The target was cytochrome b562 from an unclassified Marinomonas: MKRFFATCVCLISTTAFAQGSCEETNLYQYMEDLKTELKSFSFEVKKGDLAQAGTRIDLMKSLLSQSRDEEPFLFREKGLEGEELTLRQSQYQKGIDRLIGQFEKIESAIEKNDAAQVKALLSDVGKSRKKGHRAFNGDC

The starting binder was a nanobody: QVQLQESGGGLVQAGGSLRLSCAASGSDISGKIVGWYRQAPGKQREFVAISTKHGIAYAGSVKGRFTISRDNAKNTVYLQMNSLEPEDTAVYYCNVFVGYRNYWGQGTQVTVSA

This is the structural model for those sequences.
């Protein structure tokens, strides 16, 4: 956690802390929590230990749904409004919905004890997450 | 529509305990993903605990001190908070995920004095 407001008073130097507002959003925190859960899940899949998988997927789906209700900071930073904002928000929400759907497929594969399918679907989640970050998060 | 009503917050000394309640109406929460989140002044809302049909999980900072439970007959979710610390001071929100939507309660203030 960086403390941008604690800089020396003699310096009004514009730091790169224009980014600090992004890191203070609920969406940023939801994505950090999602990252933590996904890392743990990926490790458990690699070990073949799926005892906690259902609960982790439930938490990740809940975090994604909460993220869906947020507006990406990039839209505010670019000053989007009107029809452009509506379109970009819709595109963001569709990306979130696809990711939730991918986790639902993983959930089904777990119920069938199909560890190979779980690994394949998890790789697809990783690709989708990178694409979403490039499209909607900018440098955050 | 789903409505959530939290209660049980208050002022407590460090080391003390509180039990939060979240009464749900408008939907049966049995088998649903329900949870507790908290938000301290100037901070983002953070995960505390979740209960699902698959199990229960906690944030690392509260594990072993907090217990989520539910009474499906009363359509109510609880958070038992033990060994409270000043850093647990926050507004606590319950949350339910139903029909691809998130529903939040109004929040209840918990203040832990040193």

The site was largely helical. The nanobody's CDR2 lay against target T55, D58 and L59, its CDR3 against S65 and Q66, and its framework reached toward N26 and Q29. Residues are numbered sequentially along each chain, not by an antibody scheme. All structures and outcomes here were computed, and none was measured. Mutations always refer to the binder.

The first round tried D28->S in CDR1, and predicted binding was reduced. Neither side chain kept in contact with the target, so the interface did not explain the loss.

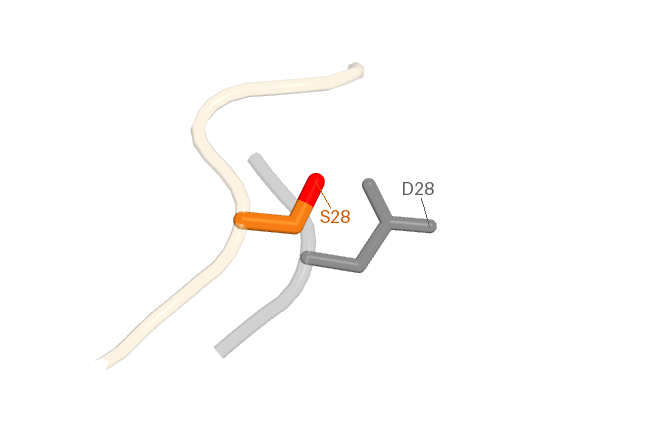
D28->S, with no target residue near enough to draw; close-ups show old side chains in gray, new ones in orange and target residues in blue. The close-ups each come from a single predicted structure, whose polar contacts are dashed; the text counts only contacts that most of the models share.

R101->V in CDR3 left predicted binding essentially unchanged. Both residues only grazed target S65, suggesting that this side chain mattered little. The starting sequence remained the working design.

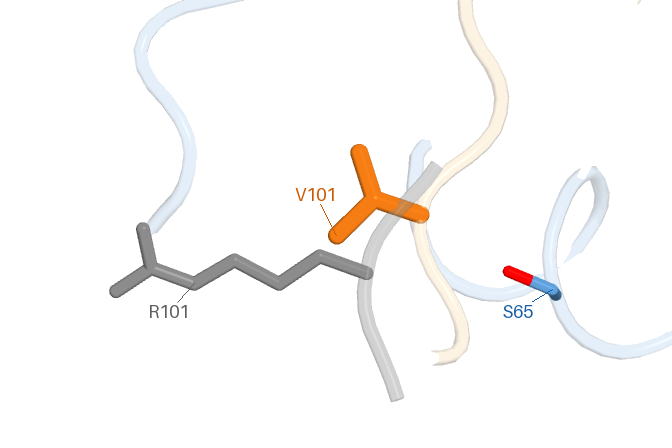
R101->V beside target S65.

With G55->T in CDR2, predicted affinity fell sharply. The glycine backbone had hydrogen-bonded to target T55, whereas the mutant could not be placed confidently. This spot may need glycine's small size or backbone flexibility.

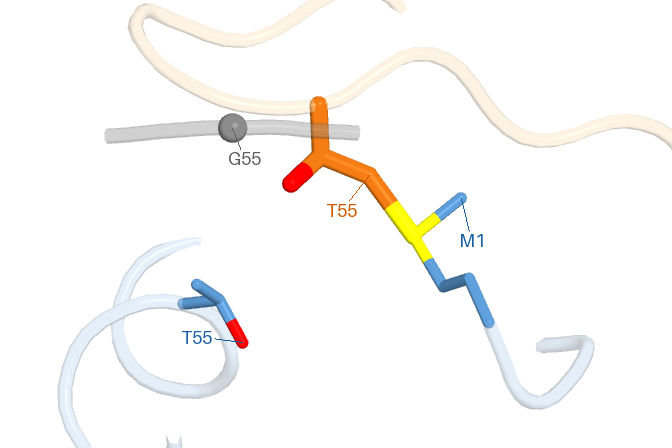
G55->T with target M1 and T55.

I33->R in CDR1 was predicted to be very harmful. Isoleucine had packed against target D58, and arginine yielded no reliable pose. Its charge might have suited the aspartate, but it was perhaps too long.

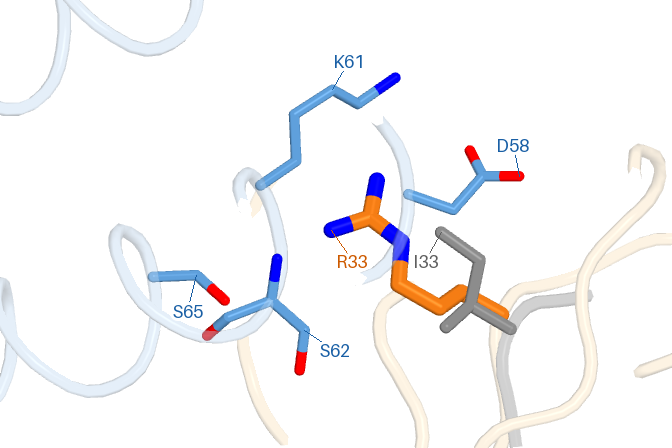
I33->R with target D58, K61, S62 and S65.

Y100->R + R101->I in CDR3 improved predicted binding. Tyrosine had only brushed target S65 and E104. The new arginine formed a salt bridge with E104, packed against target I100 and hydrogen-bonded through its backbone to S65, while binder I101 stayed peripheral. Binder K53 also gained a salt bridge to target E111. Charge pairing was a plausible cause, though neither mutation was tested alone. Both entered the working design.

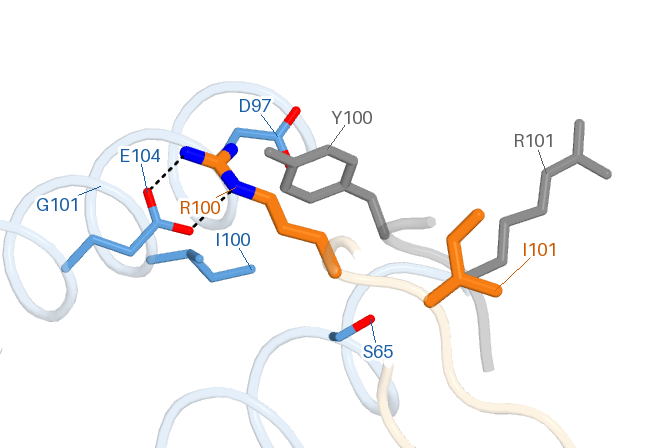
Y100->R + R101->I with target S65, D97, I100, G101 and E104.

Predicted affinity dropped steeply with N102->D in CDR3. Asparagine had hydrogen-bonded to target S62 and S65. Aspartate kept a bond to S65 but lost S62 and sat near target D69. Like-charge repulsion and the loss of the amide donor probably both hurt.

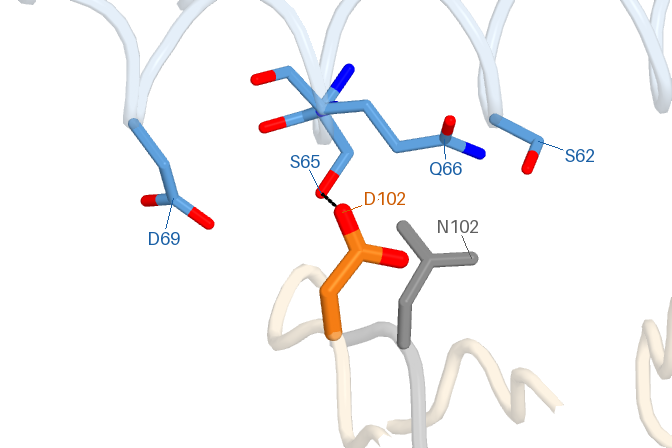
N102->D with target S62, S65, Q66 and D69.

A57->L in CDR2 raised predicted affinity. Alanine had scarcely reached target Q52 and T55, whereas leucine packed against both and against R56. The larger side chain apparently filled spare room along these polar residues, and it was carried forward.

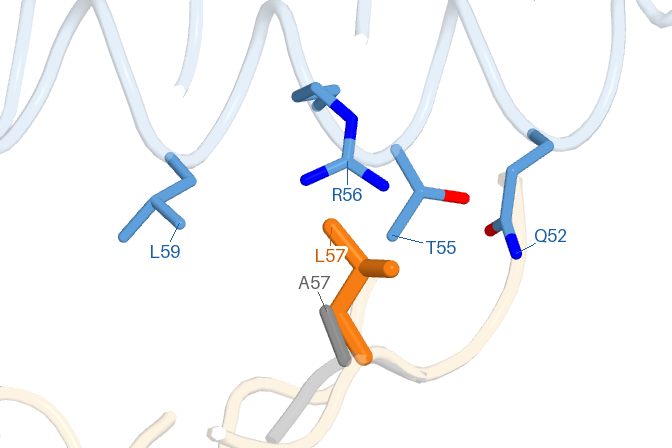
A57->L with target Q52, T55, R56 and L59.

The next round combined I50->V + T52->H + R100->Y, and predicted binding was greatly reduced. Binder I50 had packed against target L59, T52 had hydrogen-bonded to D58, and R100 had paired with E104. All were replaced together and no dependable pose emerged, so the blame could not be divided.

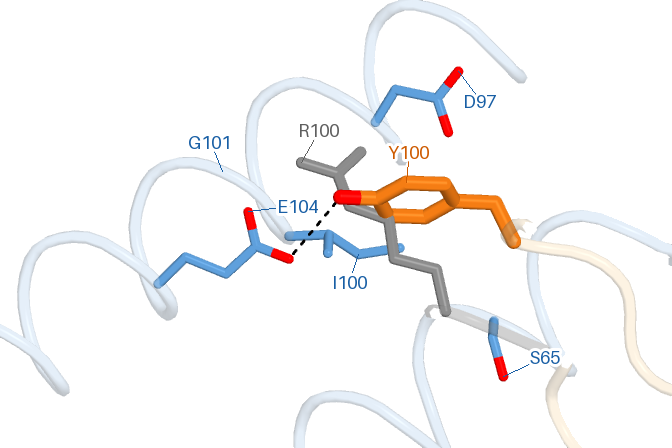
The R100->Y part of the combination, with target S65, D97, I100, G101 and E104.

H54->T in CDR2 was predicted to do considerable harm. Histidine had packed against target G54, T55 and E111 and hydrogen-bonded to E107. Threonine held no lasting contact, and the neighbouring K53 lost its salt bridge to target E111. The shorter side chain seemingly could not span the gap.

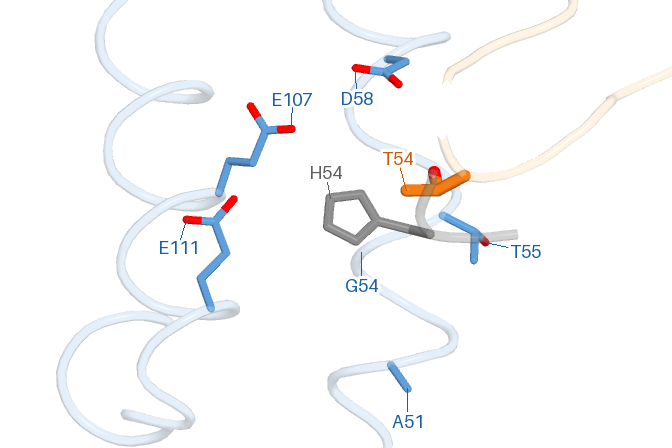
H54->T with target A51, G54, T55, D58, E107 and E111.

H54->F was predicted to be harmless, but no better. Phenylalanine gave up the hydrogen bond to target E107 while packing against G54, T55, D58, E107, I110 and E111. Broader packing may have offset the lost bond, implying that a ring mattered more than polarity. The working design kept histidine.

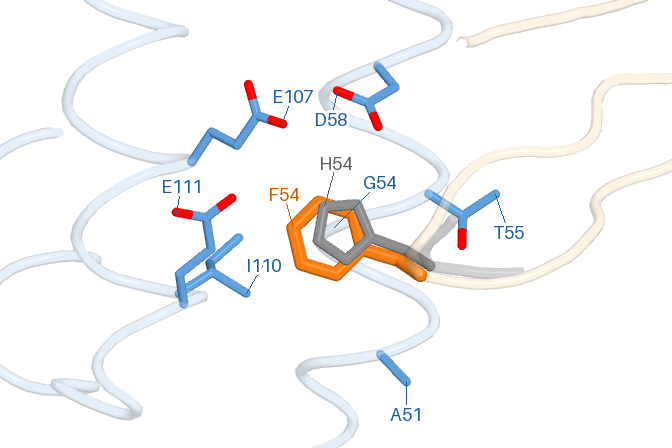
H54->F with target A51, G54, T55, D58, E107, I110 and E111.

With T52->H + H54->S, predicted affinity fell a long way. The pair removed both the threonine that bonded to target D58 and the ring at binder position 54, leaving no trustworthy pose. Either could have been responsible, since T52->H had featured in an earlier loss and shortening residue 54 had been costly alone.

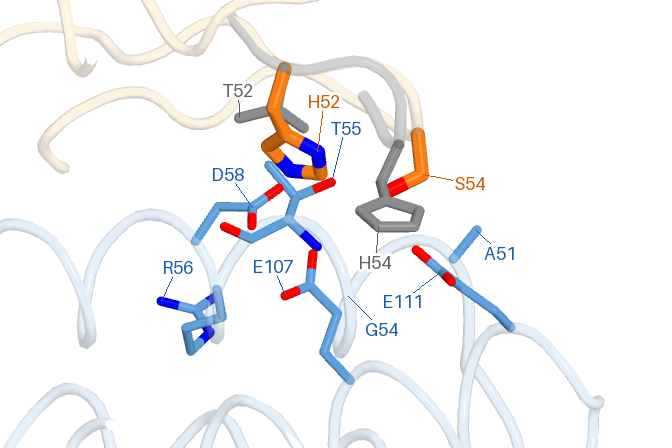
T52->H + H54->S laid onto the earlier pose, with target A51, G54, T55, R56, D58, E107 and E111.

R100->V + I101->F reduced predicted binding. Valine retained the backbone bond to target S65 and packed against R68, but the contacts with target I100 and E104 vanished, as did the bridge from binder K53 to E111. Phenylalanine only skimmed the surface. Losing arginine seemed the likelier cause, though it was not isolated.

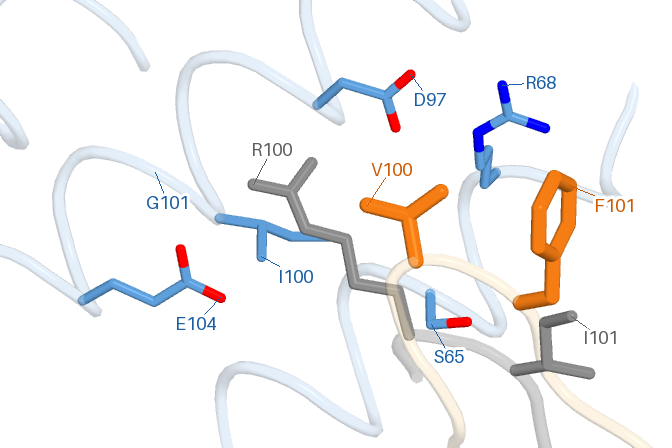
R100->V + I101->F with target S65, R68, D97, I100, G101 and E104.

For K32->D + I33->T + H54->F, predicted affinity rose. Binder residue 32, in CDR1, made no steady contact before or after. T33 preserved the packing against target D58 and added a hydrogen bond, while F54 extended the ring's contacts to target I110. Since H54->F alone had been neutral, the new hydroxyl was an appealing but unproven explanation. All three joined the working design.

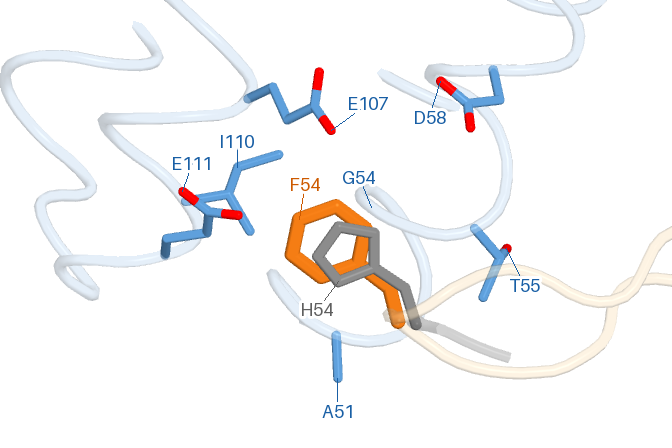
The H54->F part of the combination, with target A51, G54, T55, D58, E107, I110 and E111.

T33->Y + I50->V + G55->N was predicted to be strongly harmful. The nanobody adopted a different pose, with tyrosine leaving target D58 for D33, T36 and E37, and asparagine meeting target Y30 and D33. Valine still packed against target L59. Extra bulk at binder positions 33 and 55 may have disrupted the original fit, consistent with the earlier single mutations there.

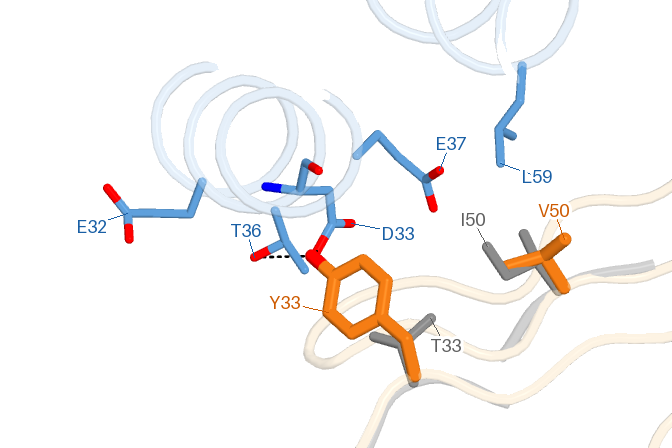
T33->Y + I50->V with the old binder laid onto the new pose, showing target E32, D33, T36, E37 and L59.

After F97->Y in CDR3, predicted binding was about the same. Tyrosine kept the ring's packing against target D58, K61 and S62 and added hydrogen bonds to S65 and the K61 backbone. These may only have replaced bonds to water, and the mutation was not kept.

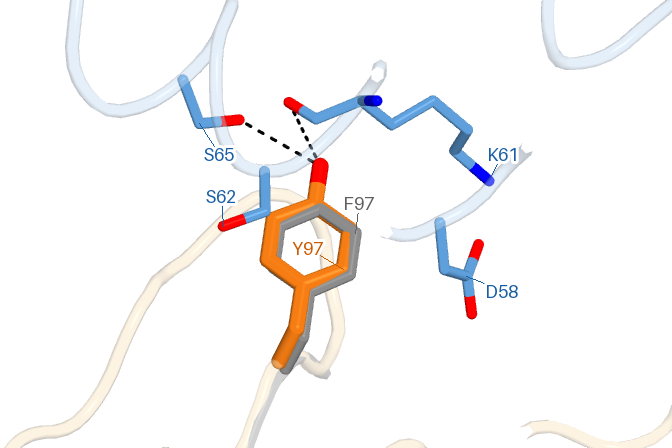
F97->Y with target D58, K61, S62 and S65.

The best design carried K32->D + I33->T + H54->F + A57->L + Y100->R + R101->I. Its interface was modelled with confidence, and its predicted binding was much improved over the start.

Its sequence was: QVQLQESGGGLVQAGGSLRLSCAASGSDISGDTVGWYRQAPGKQREFVAISTKFGILYAGSVKGRFTISRDNAKNTVYLQMNSLEPEDTAVYYCNVFVGRINYWGQGTQVTVSA

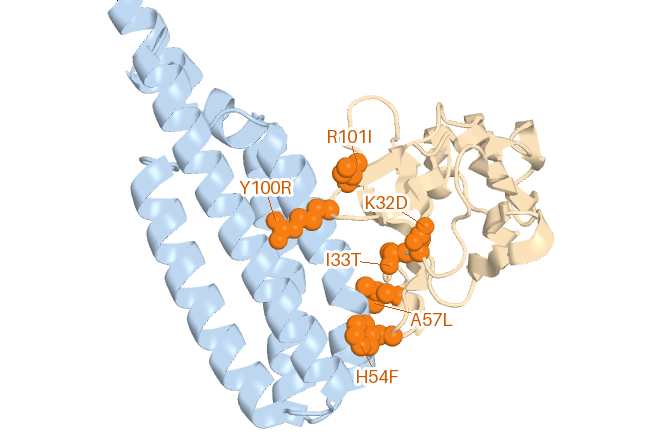
The final complex, with the target pale blue, the binder pale orange and side chains that differ from the start as orange spheres.

For this target, the predictions favored positive side chains facing the acidic surface: binder R100 at target E104, and K53 at E107 and E111. They favored a ring at binder position 54 over target G54 and T55, leucine at 57 against target R56, and a compact residue such as threonine at 33 beside target D58. Binder position 97 accepted either phenylalanine or tyrosine, while 102 preferred neutral asparagine near target S62. Binder Y37, F47 and I50 covered target L59, although none was varied alone. The changes to avoid were bulk at binder position 33, replacing G55, a short side chain at 54, an acid at 102 and, less certainly, histidine at 52 or the loss of R100.